Scientist: The target is a PepSY domain-containing protein from Thermaceae: MGLEQALEVAQRYLEQRPEPYKAELKYKRREGWLVWEFRLGGFEVWVDAQNGRVNYLRPRPIPPHARRPHLPFQQALSLARTLVPQVEKLELKPKEGLLIWEVRGGPQEIWLDAQSGRVLRRNP

The starting minibinder is: SKEKIEYYIYMIAMTIRMIFKLYNELRENIAKGGGESKPTKMIKKMIRENLEYLIYLINKLIEELKKQ

Where do they meet?

Colleague: The site combines the target's helical Tyr13 and Leu14, loop residues Glu15 and Gln16, and strand residues Trp33, Phe43, Tyr56, Leu57 and Pro59. The binder's first helix lays Met11, Met14 and Met18 against Phe43, while Arg17 and Lys21 form salt bridges with the target's Glu15. Its second helix covers the target's Tyr56 with Met42 and Met46. All structures and binding changes here are computed, and none is confirmed by measurement.

Scientist: What does M18L/K38Q do?

Colleague: It is predicted to strengthen binding and becomes the working design. The binder's Leu18 touches the same target residues as methionine did: Tyr13, Leu14, Phe43 and Leu57. Leucine may fill this hydrophobic patch with less flexibility to lose. On the second helix, Gln38 grazes the target's Glu31 and Trp33, where lysine had no steady partner, and elsewhere Tyr10 gains a hydrogen bond to the target's Gln16. Either substitution could be responsible.

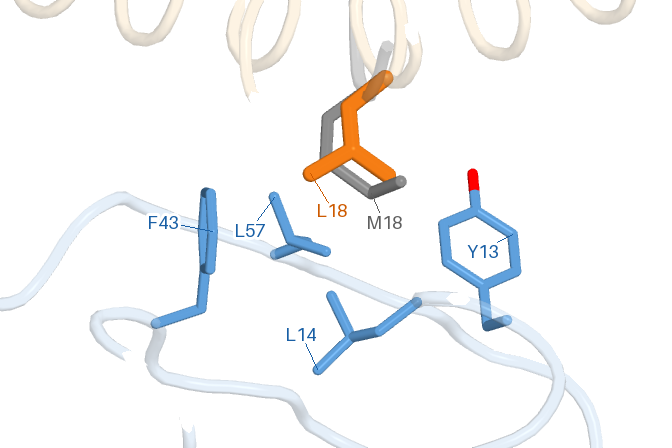
M18L beside the target's Tyr13, Leu14, Phe43 and Leu57, with the old side chain gray, the new one orange and target residues blue. Only one of the repeated predictions is pictured each time, with dashes for its possible hydrogen bonds; some don't hold up in repeat predictions, and the text doesn't count them.

Scientist: And M42F/M46L, on the second helix?

Colleague: That candidate is expected to be a much weaker binder, with no reliable placement on the target. The binder's Met42 normally rests against the target's Trp33 and Tyr56, and Met46 against Tyr56 and Leu57. Both replacements are hydrophobic, so the trouble may be shape: a ring or a branched chain cannot bend as methionine does.

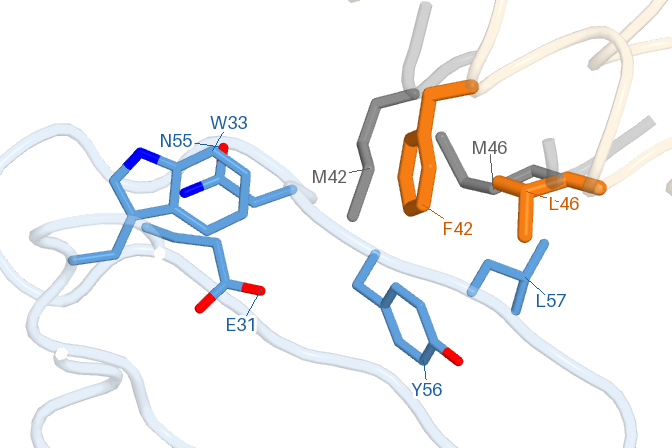
M42F/M46L with the target's Trp33, Tyr56 and Leu57.

Scientist: How does M11W/M14I fare?

Colleague: It is computed to be strongly unfavorable. On the first helix, Trp11 keeps the contact with the target's Phe43 and adds Gly41. Ile14 retains the target's Gln16 and Phe43 but loses Leu14. The bulky indole or the shorter, branched isoleucine may fit poorly, though these modest contact changes hardly explain so large a drop.

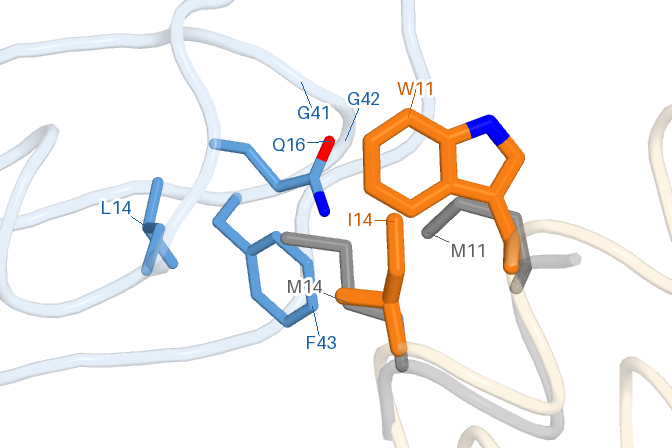
M11W/M14I near the target's Leu14, Gln16, Gly41 and Phe43.

Scientist: What about L22I/M46I?

Colleague: The pair is predicted to be highly damaging, and the binding arrangement becomes uncertain. The binder's Leu22 only brushes the target's Tyr13, whereas Met46 lies against Tyr56 and Leu57. Isoleucine branches next to the backbone, which could disturb packing within the binder or against the target.

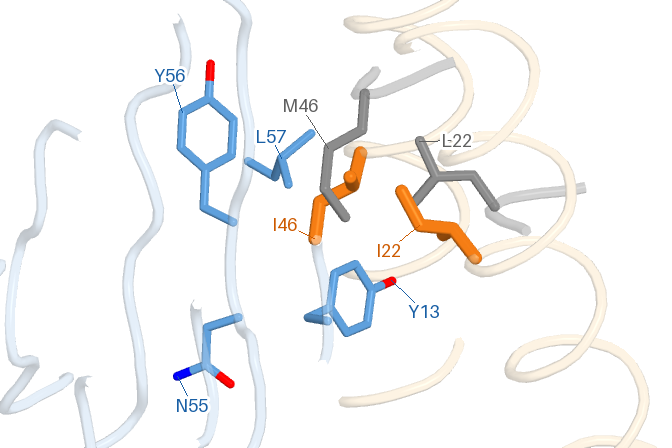
L22I/M46I with the target's Tyr13, Tyr56 and Leu57.

Scientist: Suppose we make K21F/M42Q.

Colleague: Binding is predicted to weaken sharply, and no dependable complex emerges. The binder's Lys21 lies along the target's Tyr13, near Glu15, so phenylalanine removes a positive charge beside an acidic residue. Gln42 puts a polar amide where methionine meets the target's Trp33 and Tyr56. Either mismatch might be costly.

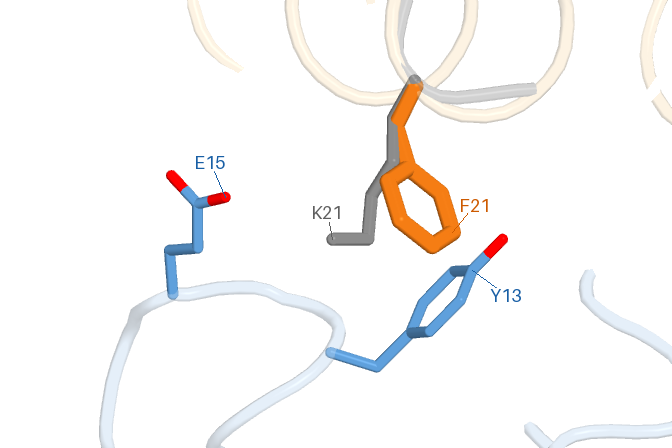
K21F by the target's Tyr13 and Glu15, with the variant overlaid on the earlier design's pose.

Scientist: What happens with M11K/M14Q?

Colleague: That is predicted to be severely deleterious, leaving the binder without a well-defined position. Both methionines cover the target's Phe43, and Met14 also reaches Leu14 and Gln16. Charged and polar tips are costly to remove from water, so they probably make poor cover for that ring.

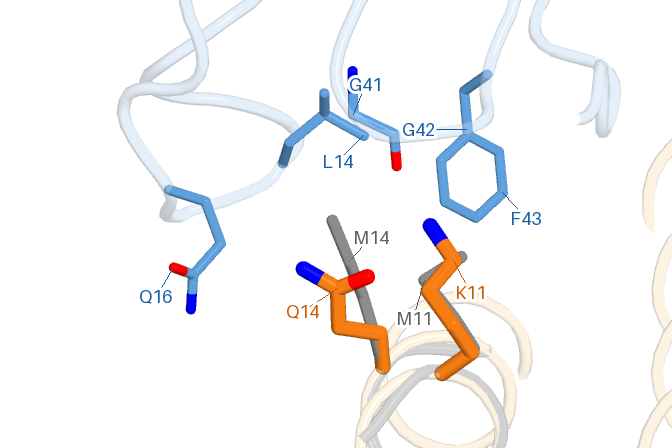
M11K/M14Q near the target's Leu14, Gln16 and Phe43, with the variant superposed on the earlier design's pose.

Scientist: How does R17Y/E49D compare?

Colleague: It is expected to bind far more weakly. The binder's Arg17 has a salt bridge to the target's Glu15 and a hydrogen bond to the Leu14 backbone. Tyrosine gives up both and leans on the target's Phe43. The binder's Glu49 hydrogen-bonds to the target's Tyr56, but the shorter aspartate merely skims Arg58. The whole binder shifts, its Met11 moving to the target's Pro59 and Pro61, which suggests that these polar links help hold it in register.

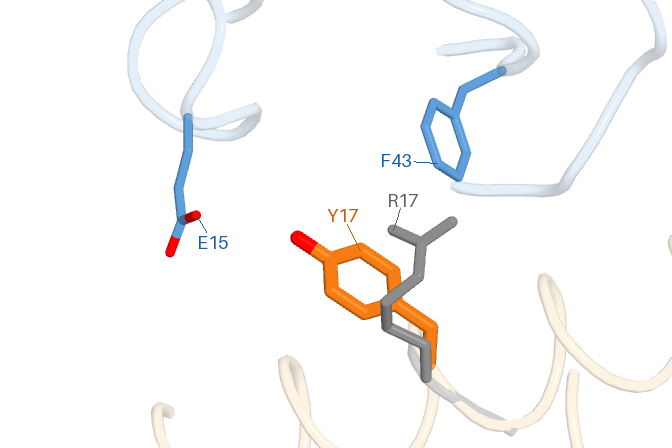
R17Y with the target's Glu15 and Phe43, the old binder overlaid on the new pose.

Scientist: And T15V/Y53V?

Colleague: The computed effect is very unfavorable. The binder's Thr15 is in faint contact with the target's Phe43, while Val15 sits against Leu57. At binder position 53, tyrosine rests on the target's Pro59, whereas valine meets Tyr56 and Arg58. The binder moves, and its Leu18 loses the target's Leu14. Aromatic rings pack well on proline, so removing this one may release an anchor, although the lost threonine hydroxyl could also matter.

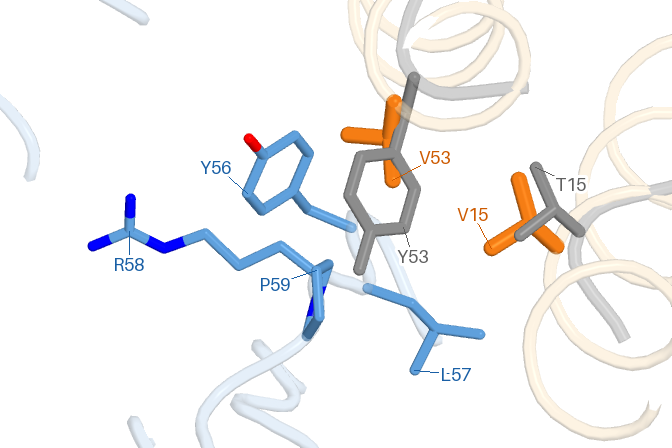
T15V/Y53V with the target's Tyr56, Leu57, Arg58 and Pro59, the old binder superposed on the new pose.

Scientist: What comes of N50L/I58K?

Colleague: It is predicted to be beneficial and is carried forward, so the working design now has M18L/K38Q/N50L/I58K. On the second helix, Asn50 touches the target's Pro59, while leucine reaches both Pro59 and Leu57. Replacing an amide with hydrocarbon plausibly suits these nonpolar neighbors. The binder's Lys45 also gains packing against the target's Tyr56. Position 58 has no steady target contact with either residue, though an indirect contribution cannot be excluded.

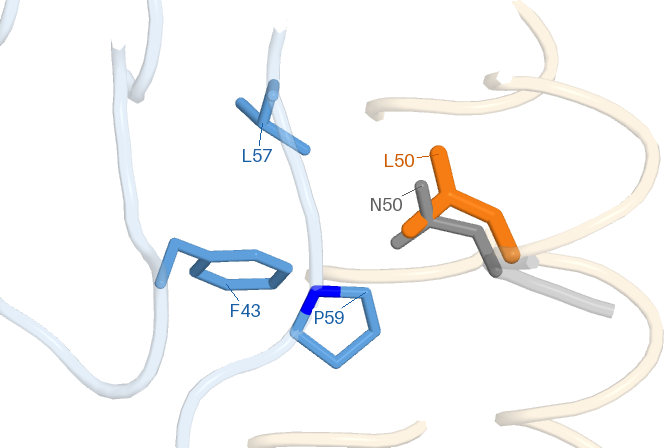
N50L beside the target's Phe43, Leu57 and Pro59.

Scientist: Where does M14V/N29L leave us?

Colleague: It is predicted to be neutral, so the working design stays. The binder's Val14 keeps the target's Phe43 while giving up Leu14 and Gln16, and position 29 is off the interface before and after. A small hydrophobic contact with Phe43 may be enough here. That also cautions against blaming the M11W/M14I result on the lost Leu14 contact alone.

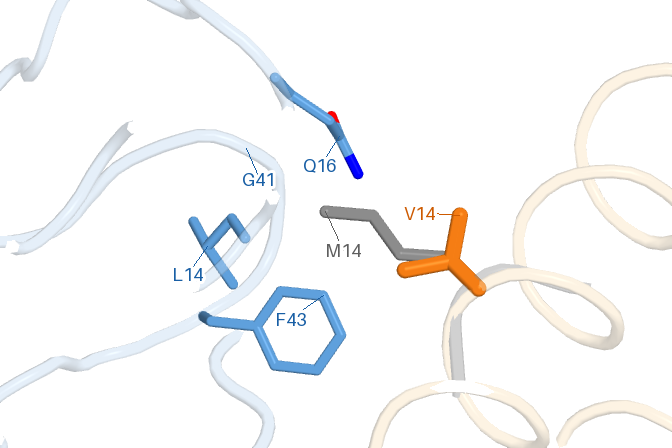
M14V with the target's Leu14, Gln16 and Phe43.

Scientist: What about M14F/K45Y?

Colleague: These substitutions are predicted to weaken binding greatly. The binder's Phe14 keeps the target's Leu14 and Phe43 and swaps Gln16 for Glu15. Tyr45 lies against the target's Tyr56, as lysine does. Elsewhere, the binder's Arg17 and Leu18 lose contacts with the target's Leu14, and Glu25 loses its packing against Tyr13. The ring at position 14 may crowd the first helix, but Tyr45 could share the blame.

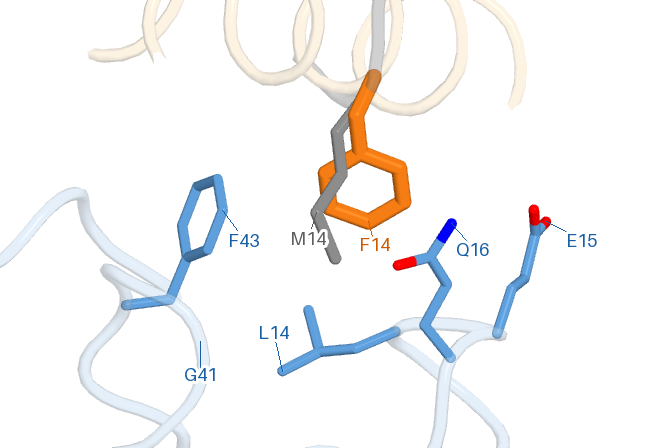
M14F among the target's Leu14, Glu15, Gln16 and Phe43.

Scientist: And if we make L18G/K45R?

Colleague: The prediction is strongly deleterious, with no trustworthy bound structure. Glycine removes the binder side chain that bridges the target's Tyr13, Leu14, Phe43 and Leu57, and it tends to destabilize helices. Arg45 preserves lysine's charge near the target's Tyr56, so L18G seems the likelier cause, though it is not isolated.

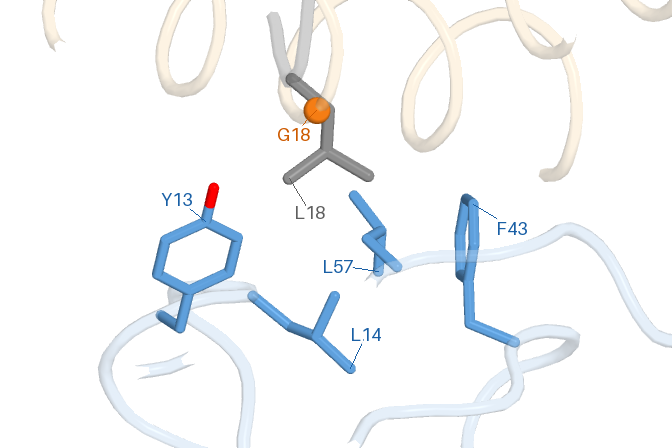
L18G facing the target's Tyr13, Leu14, Phe43 and Leu57.

Scientist: How about L18F/M42W?

Colleague: A far weaker binder is expected, and again its placement is unresolved. Phenylalanine may be too large for the patch that Leu18 fills, and tryptophan must fit where Met42 meets the rings of the target's Trp33 and Tyr56. Extra hydrophobic bulk probably helps only where there is room for it.

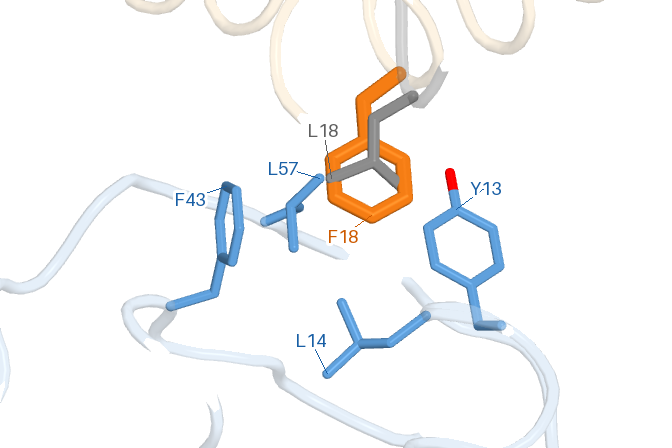
L18F facing the target's Tyr13, Leu14, Phe43 and Leu57.

Scientist: What does Y10G/G35A do?

Colleague: It is predicted to be tolerated, without a gain, and is not kept. Gly10 loses tyrosine's hydrogen bond to the target's Gln16, while binder loop position 35 has no steady partner either way. The binder's Lys32 also ends up near the like-charged Arg53 of the target. The hydrogen bond appears dispensable, perhaps because water can replace it.

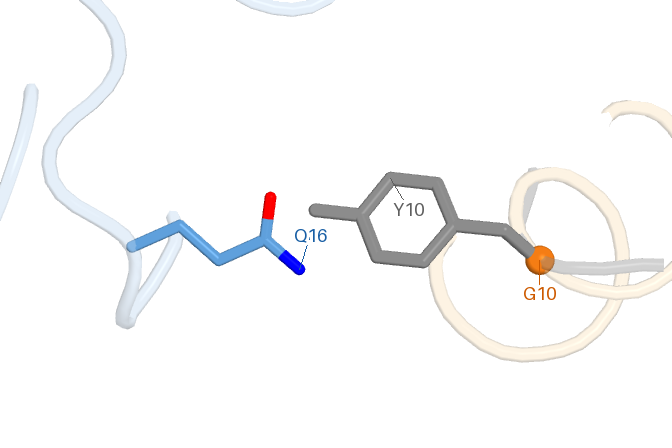
Y10G next to the target's Gln16.

Scientist: And M46V/L50I?

Colleague: That combination is computed to be highly unfavorable. The binder's Val46 still touches the target's Tyr56 and Leu57, but Ile50 holds only Pro59, losing Leu57. The binder's Gln38 and Met42 come off the target's Trp33, and the salt bridge from Arg17 to the target's Glu15 disappears. Two side chains branched near the backbone may seat the second helix differently, with effects across the interface.

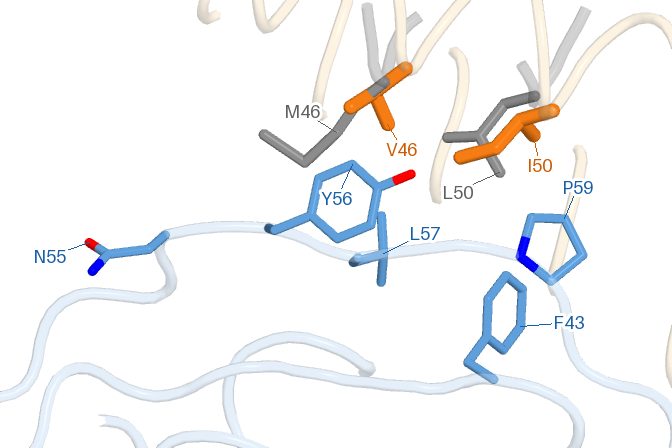
M46V/L50I with the target's Tyr56, Leu57 and Pro59.

Scientist: What is the outcome for M46Y/Y53F?

Colleague: It is predicted to be very damaging, and the binder finds no convincing position. Phe53 retains a ring that could meet the target's Pro59, while Tyr46 puts a rigid ring where methionine fits against Tyr56 and Leu57. Leucine, isoleucine, valine and tyrosine at position 46 all accompany large predicted losses. That suggests a preference for a slender, flexible chain, although each comes with a second substitution.

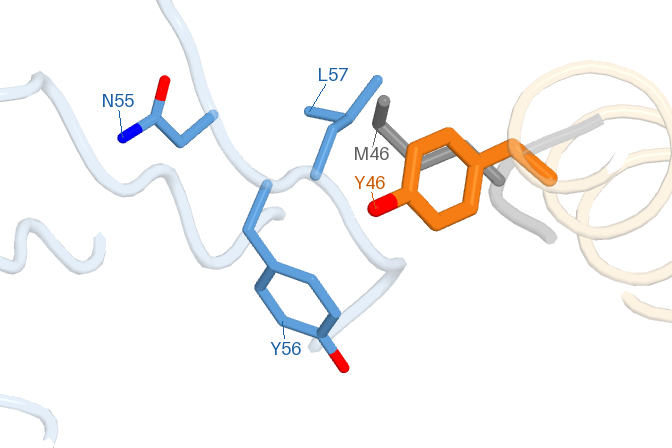
M46Y beside the target's Asn55, Tyr56 and Leu57.

Scientist: How does Y10F/E25A turn out?

Colleague: Its predicted effect is neutral, leaving the working design unchanged. The binder's Phe10 rests against the target's Gln16 instead of hydrogen-bonding to it. Ala25 loses glutamate's hydrogen bond and packing with the target's Tyr13. Both bonds toward the ends of the first helix's contact surface therefore seem to contribute little.

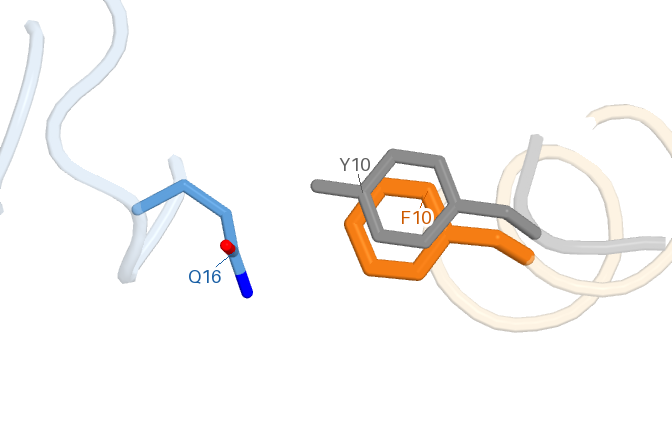
Y10F next to the target's Gln16.

Scientist: And Q38M/P39Q?

Colleague: It is expected to be neither a stronger nor a weaker binder, and is not adopted. On the second helix, Met38 lies against the target's Trp33, as Gln38 does in the working design. Gln39 makes fuller contact with the target's Arg53 than proline does. This edge seems to accept different side chains without rewarding the added contact.

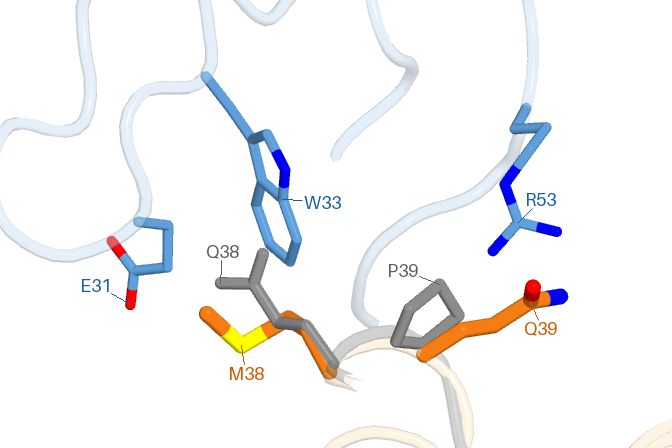
Q38M/P39Q near the target's Glu31, Trp33 and Arg53.

Scientist: Which design is best overall?

Colleague: The one carrying M18L/K38Q/N50L/I58K, predicted to bind far more strongly than the start and with a confidently modelled interface: SKEKIEYYIYMIAMTIRLIFKLYNELRENIAKGGGESQPTKMIKKMIRELLEYLIYLKNKLIEELKKQ

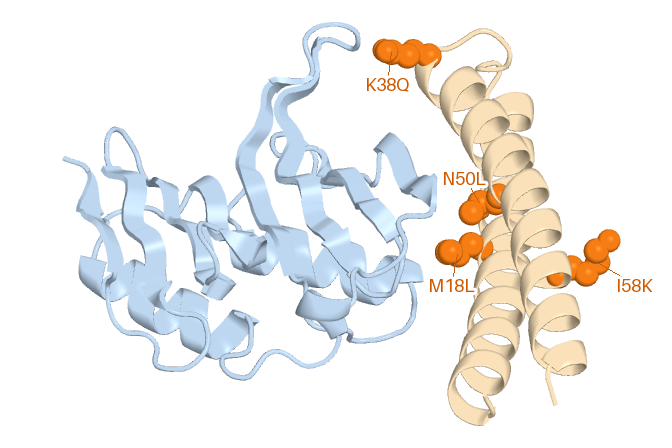
The final complex, with the target pale blue, the binder pale orange and side chains that differ from the start as orange spheres.

Scientist: So what does this target want from a binder?

Colleague: The predictions favor a closely fitted hydrophobic surface across two helices, with the caveat that paired substitutions leave individual roles inferred. On the first helix, they favor leucine at 18 for the target's Tyr13, Leu14, Phe43 and Leu57, with Met11 and methionine or valine at 14 over Phe43. Arg17 and Lys21 supply positive charge for the target's Glu15.

On the second helix, they favor methionines at 42 and 46 along the target's Trp33, Tyr56 and Leu57, with Lys45 and Glu49 beside Tyr56. Leu50 spans the target's Leu57 and Pro59, and Tyr53 sets a ring against that proline. Binder positions 10, 25, 29, 35, 38 and 39 look more permissive.

The predictions argue against large rings at binder positions 11, 14, 18, 42 and 46, polar replacements for the interface methionines, glycine at 18, branched chains at 46, and giving up the charges that face the target's Glu15.